# Interface edits in a nanobody designed against the propanediol dehydratase medium subunit

The starting design is a 116-residue nanobody modelled against strands, loops and a helix of the propanediol dehydratase medium subunit from Actinomycetes. All structures and binding effects are computed, not measured. Numbering is sequential along each chain.

Target: MTGPGERPAVLVHRQRGAPPEVLREVCAGVEEEGVPVEVVDAPDGLTATALAHAAAQASRLEVGIGVDAAGATAVHHAKLPVDRPPATGRAEATAPDRRRIGRTGARVVKNLPLD

Starting design: QLQLVESGGGLVQAGGSMRLSCAASGSISGIWMGWHRQAPGKQRELVAAIYGEGTYYDDSVKGRFTISRDNTKNTVYLQMNSLKVEDTAVYYCARTGVSDYSRWYWGQGTQVTVSS

Co-folded model of the target and the binder:
């Protein structure tokens, strides 16, 4: 249970410039469902969906969330094709919608077995 | 300072395969690693990236290229299959910084030439 992706948590891959309030709402949504969350910084050049899928593949819970520099979001699962994220959110989404993205990530975890 | 050394490039026929290797001078655990390429007259572009077991591929190489890593050898690989002439470029291994995670730092590059 050391290093990124080695503990059971939803991973959030966020780019530099991601609005802090988006990250705050997404993480709160995961946490209010009782699921651990870990934030990992990510480089430029990836979409929110690509970030989420890579995060899911790196997570022991097999669920990831991406937050790009503009504040767009995505929830993904390691076993799904990259182009079929379970949920996405626009950059201009409201705070409740951002919270819902986090809750969706946690709820995808709860419907799947842990390692 | 983490140094990156690429190897495995060379000349290959279209439709062929090639594997690039990138040896790092220290641990690559916990950082983003990737491959960029720069074709003549073009800008350097991200081709593939990896963090943990999570991967990303540019659409132009998806299904043909596979990035992988071996943390015990501090090495990242790019397996390139079904190569096309347009894949001809200098390929750079890259990593993110520990304090500036948004910026890529590249090695010296290895030439890949795909002939028809």
């Amino acid at each position: 249970m050391t290093g990124p992706g080695e503990r059971p948590a939803v991973l959030v891959h966020r780019q530099r410039g991601a609005p802090p309030e988006v990250l705050r709402e997404v993480c709160a949504g995961v946490e209010e469902e009782g699921v651990p969350v870990e934030v990992v910084d990510a480089p430029d050049g990836l979409t929110a969906t690509a970030l989420a899928h890579a995060a899911a593949q790196a997570s022991r819970l097999e669920v990831g969330i991406g937050v790009d520099a503009a504040g767009a979001t995505a929830v993904h699962h390691a076993k799904l094709p990259v182009d079929r994220p379970p949920a996405t959110g626009r950059a201009e989404a409201t705070a409740p919608d951002r919270r819902r993205i986090g809750r969706t990530g946690a709820r995808v975890v709860k419907n799947l077995p842990l390692d | 300072q983490l140094q990156l050394v690429e190897s495995g490039g060379g000349l290959v026929q279209a439709g062929g395969s090639m594997r690039l290797s990138c040896a790092a001078s220290g641990s690559i655990s916990g950082i983003w690693m990737g491959w960029h390429r720069q074709a003549p007259g073009k800008q350097r572009e991200l081709v593939a990236a990896i963090y943990g077991e999570g991967t990303y591929y540019d659409d132009s190489v998806k299904g043909r290229f596979t990035i992988s890593r071996d943390n015990t050898k501090n090495t990242v690989y790019l397996q390139m299959n079904s190569l096309k002439v347009e894949d001809t470029a200098v390929y750079y291994c890259a990593r993110t910084g520990v304090s500036d995670y948004s910026r890529w730092y590249w090695g010296q590059g290895t030439q890949v030439t795909v002939s028809s």

In CDR1, binder W32 rests against target H13, A42, P43 and L46 and hydrogen-bonds to the D41 backbone. In CDR2, Y51 meets target V40, T55 hydrogen-bonds to Q57 on the target helix, and Y56 covers target L46 and A50. In CDR3, T96 and W104 touch target P43, and Y101 lies against target D41. Target R16 forms a salt bridge with binder D100 and a hydrogen bond with binder S102.

## Step 1: G30F/Y51L/T96I

G30F/Y51L/T96I in the binder greatly weakens predicted binding. Beforehand, Y51 touches target V40, T96 touches target P43, and G30 has no regular partner. The variant cannot be placed reliably, so contacts cannot explain the loss.

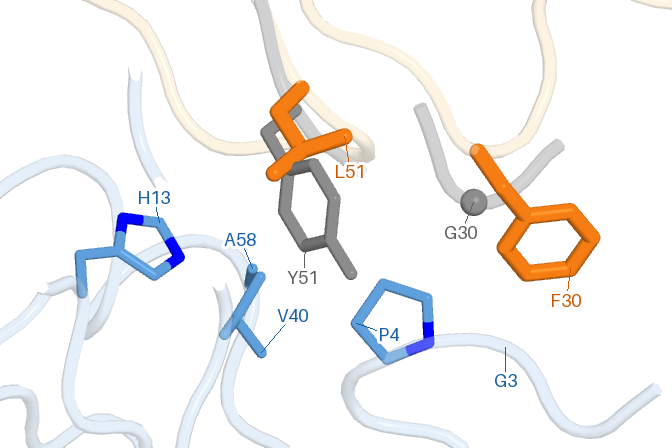
Y51L and G30F, with old side chains gray, new ones orange, and target G3, P4, H13, V40 and A58 blue. Each close-up shows one of several predicted models, with close polar atoms joined by dashes; only those that persist from model to model count as bonds in the text.

## Step 2: E53G/T96F/Y101D

Following E53G/T96F/Y101D, the binder is expected to bind much more tightly, and all three edits are kept. F96 extends from target P43 to D41 and A42, D101 leaves target D41, and G53 sheds a charge beside the helix. Binder W32 and Y51 gain target A54 and A58, respectively, although the polar bonds to target R16 lapse. Closer seating on the helix may help, but no edit is isolated.

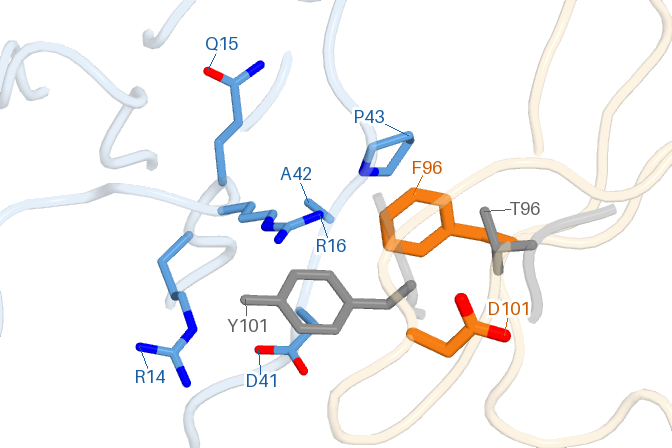
T96F and Y101D with target R16, D41, A42 and P43.

## Step 3: G30S/W32F/S99G

Predicted affinity for G30S/W32F/S99G declines from the best design so far. S30 only grazes target G3 and P4, and position 99 stays peripheral. F32, smaller and without the indole NH, loses target L46, A54 and the D41 backbone bond, a plausible cause.

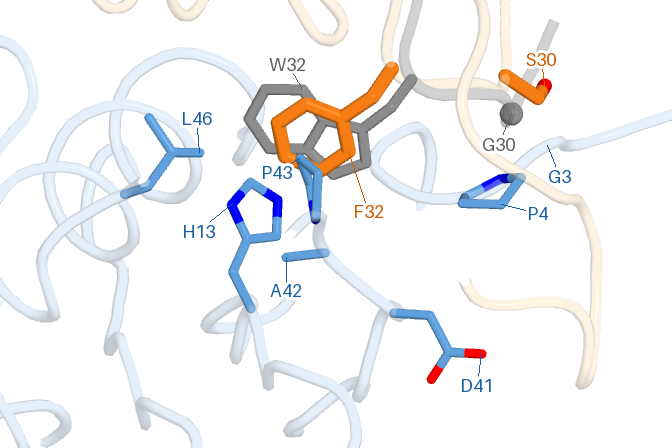
W32F and G30S with target P4, H13, D41, P43 and L46.

## Step 4: G30I/G54H/F96M

According to the structural model, G30I/G54H/F96M sharply decreases binding. M96 keeps the phenylalanine's partners, I30 brushes target P4 and V40, and H54 presses on target A54. Polar contacts appear elsewhere, but binder T55 loses its backbone bond to target Q57 and binder Y56 leaves target A50, suggesting a disturbed fit along the helix.

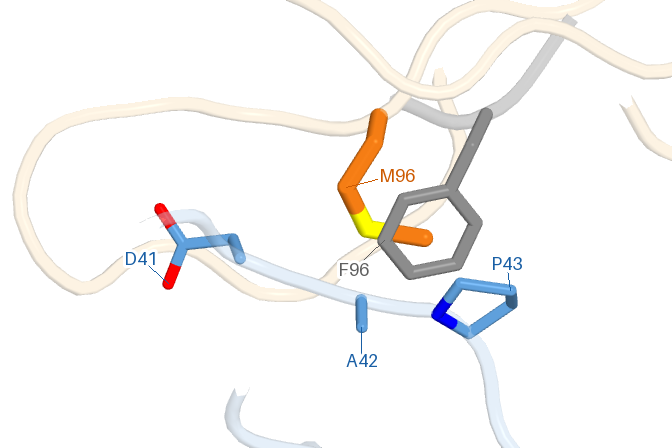
F96M with target D41, A42 and P43.

## Step 5: F96T/D101G

With F96T/D101G, predicted binding improves, and both edits are carried forward. The restored T96 touches only target P43, while G101 removes a negative charge near target D41. Binder W32 loses target A54, but framework L46 now meets target G45 and L46, and binder W104 hydrogen-bonds to the target D44 backbone. The smaller residues may let this target loop settle closer.

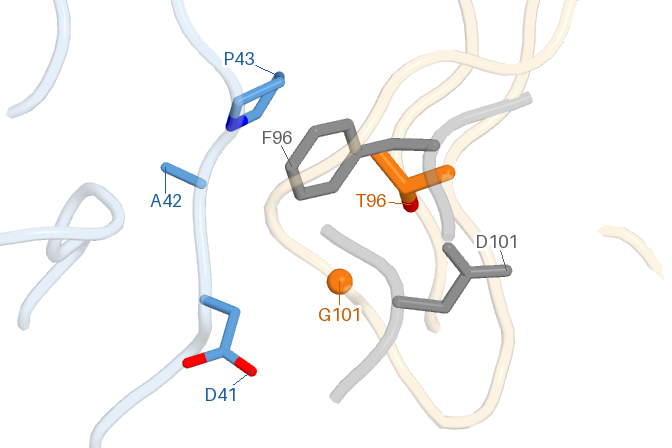
F96T and D101G with target D41, A42 and P43.

## Step 6: G101S/S102P/W104Y

G101S/S102P/W104Y substantially weakens modelled binding. S101 finds no lasting partner, P102 slips off target R16, and Y104 gives up both packing against target P43 and the D44 backbone bond. Framework L46 also disengages, consistent with a looser hold on that loop.

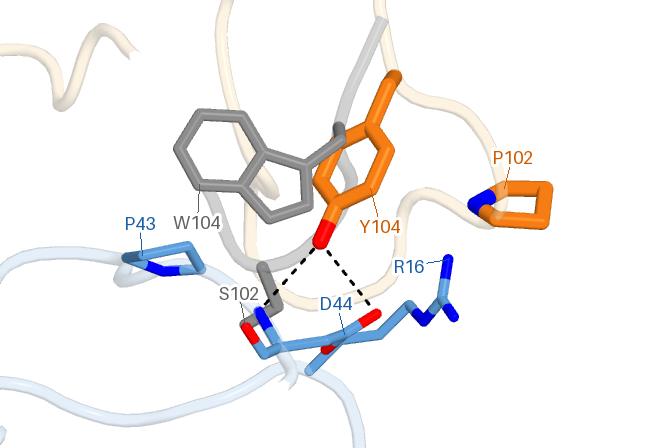
S102P and W104Y with target R16, P43 and D44, the old binder overlaid on the new pose.

## Step 7: Y51W

Following Y51W, the binder is predicted to bind more tightly, and the edit is kept. Tryptophan retains the tyrosine's contacts with target H13, V40 and A58 and adds P4, G5 and L11. The larger ring probably buries more of this mostly nonpolar patch, which spans the strands and the N-terminal loop.

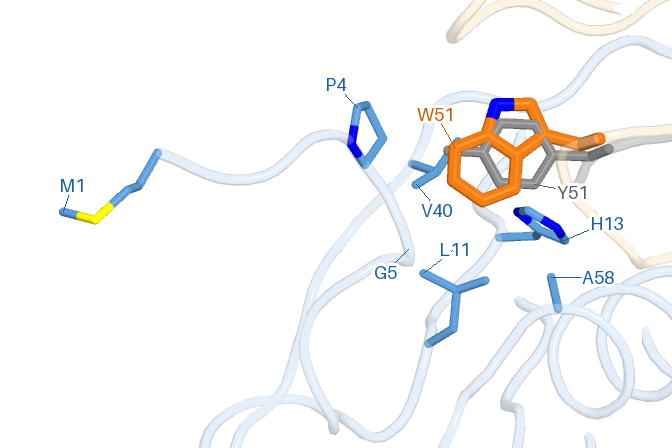
Y51W with target P4, G5, L11, H13, V40 and A58.

## Step 8: W51E/G53Q/T55D

Computed affinity for W51E/G53Q/T55D falls far below the best design so far. E51 abandons the tryptophan's patch, D55 loses the hydrogen bonds to target Q57, and Q53 remains marginal. Binder W32 also loses target H13, D41 and A42. A carboxylate likely suits the nonpolar patch poorly, though its share is unresolved.

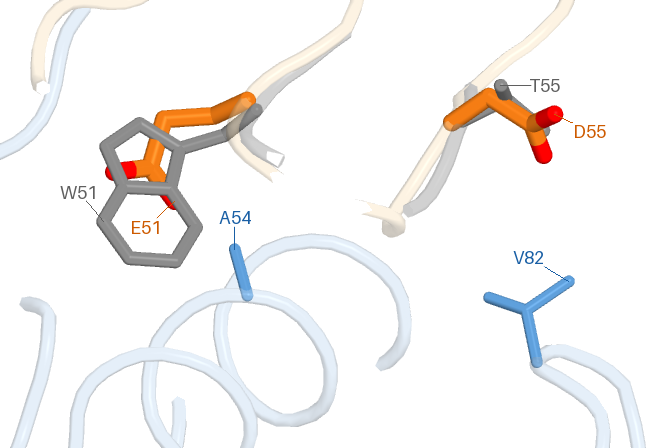
W51E and T55D with target A54 and V82, the old binder overlaid on the new pose.

## Step 9: W32F/W51Y/W104Y

According to the model, W32F/W51Y/W104Y greatly decreases binding. No dependable pose emerges to show why. The edits shrink three interface rings, two of which hydrogen-bond to the target backbone, so aromatic character alone appears insufficient.

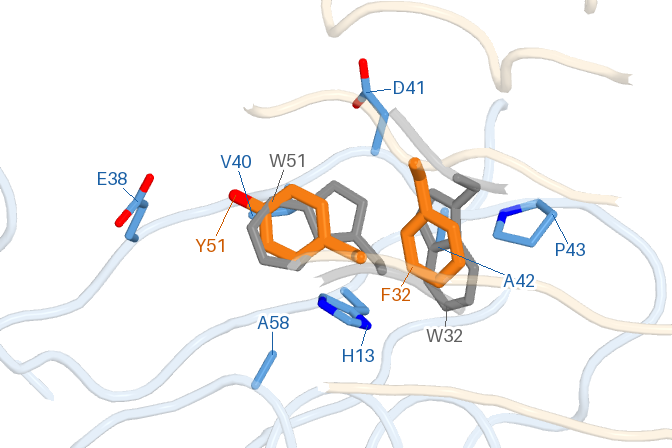
W32F and W51Y with target H13, V40, D41, P43 and A58.

## Step 10: G54Y/S102K

With G54Y/S102K, predicted binding weakens severely, and the binder's placement becomes uncertain. Beforehand, S102 hydrogen-bonds to the backbones of target R16 and A42, and G54 skims the helix. Lysine could repel that arginine and tyrosine could crowd the helix, but both explanations are conjecture.

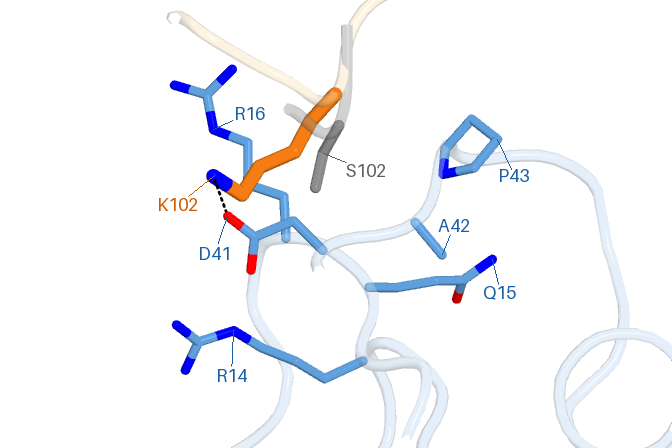
S102K with target R14, R16, D41 and A42.

## Step 11: G53V

G53V leaves predicted binding about as it is, and glycine is retained. Either residue only brushes target Q57 and A58, so this position seems to have room for a modest side chain. A new contact between binder W32 and target L51 brings no evident benefit.

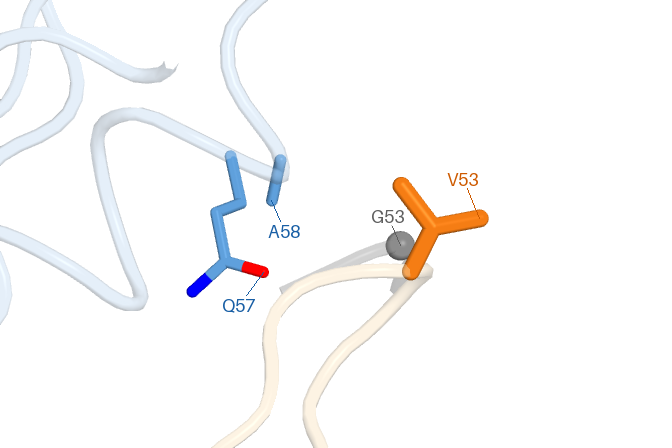
G53V with target Q57 and A58.

## Step 12: T96D

Following T96D, the binder is expected to bind far less tightly. Both residues touch target P43, so the contacts do not explain the drop. Holding a charge against a nonpolar proline ring may carry a desolvation cost.

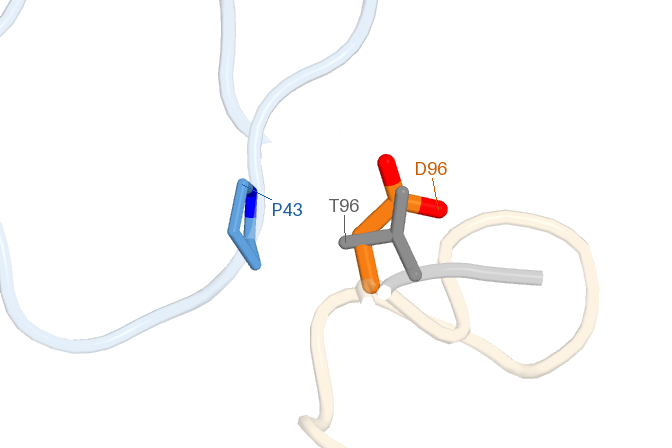
T96D with target P43.

## Step 13: G54Y/T55I/G101L

Predicted affinity for G54Y/T55I/G101L declines steeply. Y54 gains packing against target H53, A54 and Q57, and L101 against target D41. However, I55 loses the bonds to target Q57, binder W32 loses target H13, D41 and A42, and binder D100 approaches the like-charged target D41. The added bulk seems to displace more useful contacts.

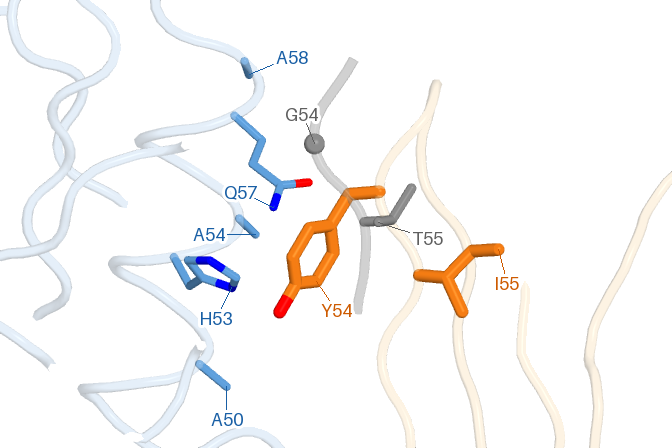
G54Y and T55I with target H53, A54 and Q57.

## Step 14: W51Y/G101P

In the structural model, W51Y/G101P strongly decreases binding. Y51 keeps only target H13 and V40, reversing the favorable edit of step 7. P101 leans on target D41 and may add to the loss by constraining CDR3.

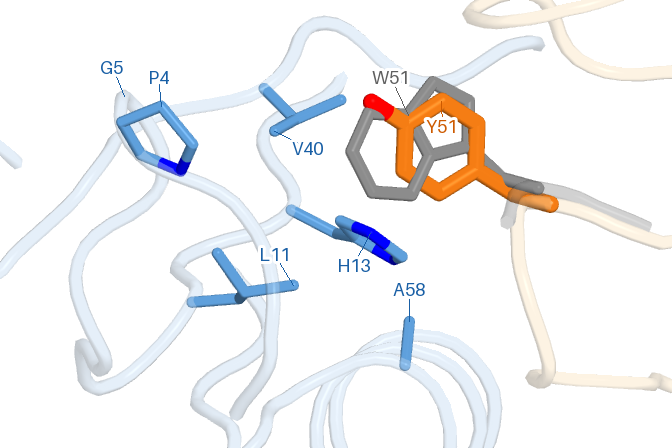
W51Y with target P4, G5, L11, H13, V40 and A58.

## Step 15: G53L/D100E/S102V

With G53L/D100E/S102V, computed binding weakens greatly. L53 stays peripheral, while E100 loses the salt bridge to target R16 despite keeping its charge. V102 trades serine's hydrogen bonds for packing against target D41, A42 and P43. Precise polar geometry around target R16 may matter here.

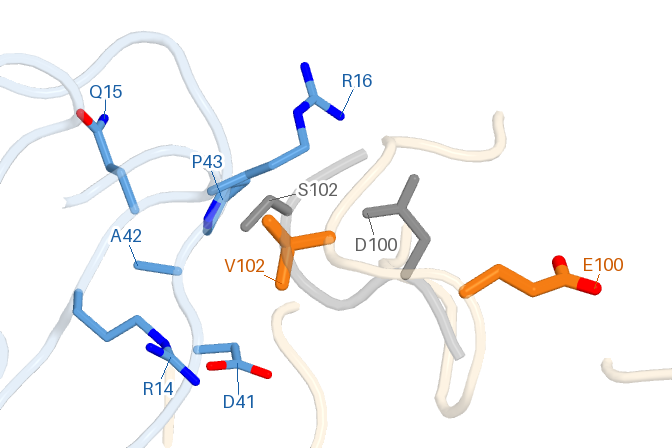
S102V and D100E with target R16, D41, A42 and P43.

## Step 16: T55R/G101H

T55R/G101H sharply weakens predicted binding. R55 fails to reproduce threonine's hydrogen bonds to target Q57. H101 meets target D41, while neighboring binder S102 loses its bond to the target A42 backbone. Either loss could contribute.

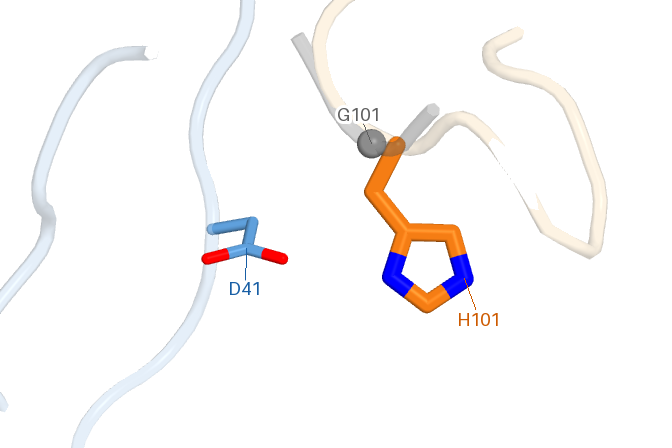
G101H with target D41.

## Step 17: G54V/Y56L/W104I

Following G54V/Y56L/W104I, the binder is predicted to bind much less tightly. The edits add bulk beside the helix and remove rings that cover target L46, A50 and P43. Without a trustworthy pose, the new contacts are unknown.

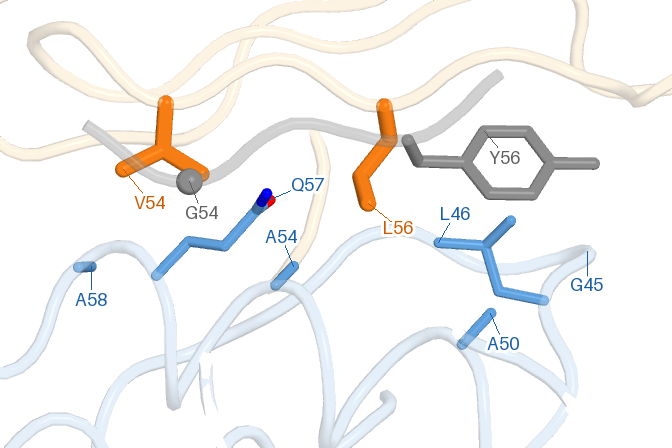
Y56L and G54V with target L46, A50, A54 and Q57.

## Step 18: G30N

Modelled affinity for G30N drops far below the best design so far. G30 only grazes target P4, and N30 finds no stable partner. Yet binder W51 loses target G5, and binder T55 and S102 lose hydrogen bonds to target Q57 and A42, respectively. Glycine may allow a CDR1 shape that supports the wider interface.

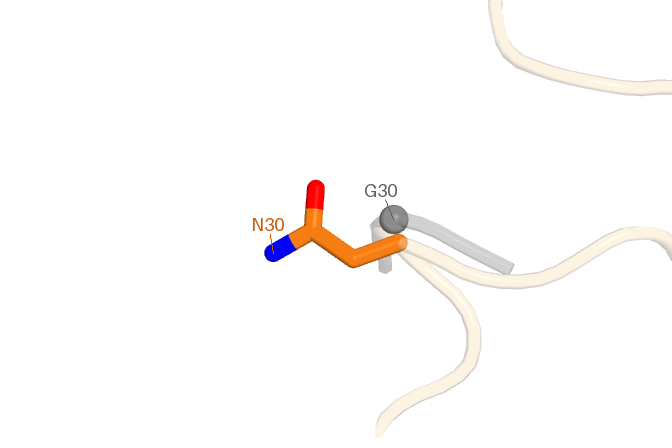
G30N, with the old binder overlaid on the new pose and no target residue near enough to draw.

## The best design and what the target favors

The best design comes from step 7. It carries Y51W/E53G/Y101G relative to the start, has a confidently modelled interface, and is predicted to bind far better.

Final design: QLQLVESGGGLVQAGGSMRLSCAASGSISGIWMGWHRQAPGKQRELVAAIWGGGTYYDDSVKGRFTISRDNTKNTVYLQMNSLKVEDTAVYYCARTGVSDGSRWYWGQGTQVTVSS

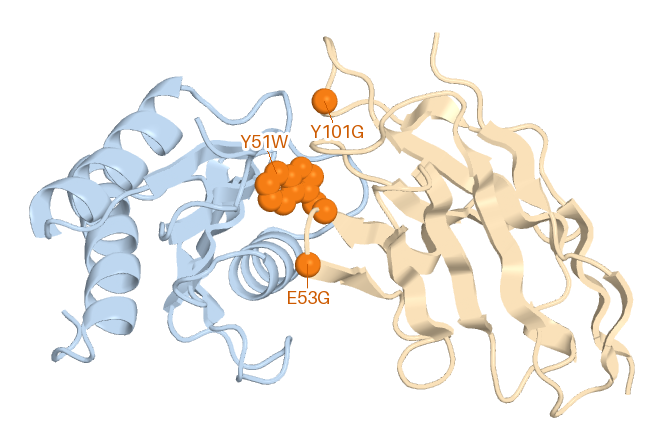
The final complex, with the target pale blue, the binder pale orange, and side chains that differ from the start as orange spheres.

The predictions favor broad aromatic packing supported by well-placed hydrogen bonds. The clearest case is tryptophan at binder position 51, over the patch around target L11, H13 and V40. Binder W32 and W104 combine packing with backbone bonds along target D41 to D44, while Y56 and framework L46 of the binder cover target L46. Short polar residues complete the interface, with binder T55 facing target Q57 and binder D100 and S102 facing target R16. Apart from W51, these preferences rest on modelled contacts and combined edits.

The predictions also favor glycine at binder positions 30, 54 and 101, glycine or valine at 53, and uncharged threonine at 96. The clearest things to avoid are asparagine at 30 and aspartate at 96. Combined edits also argue against shrinking the tryptophans or adding bulk at 54 and 101, even where that bulk makes new contacts.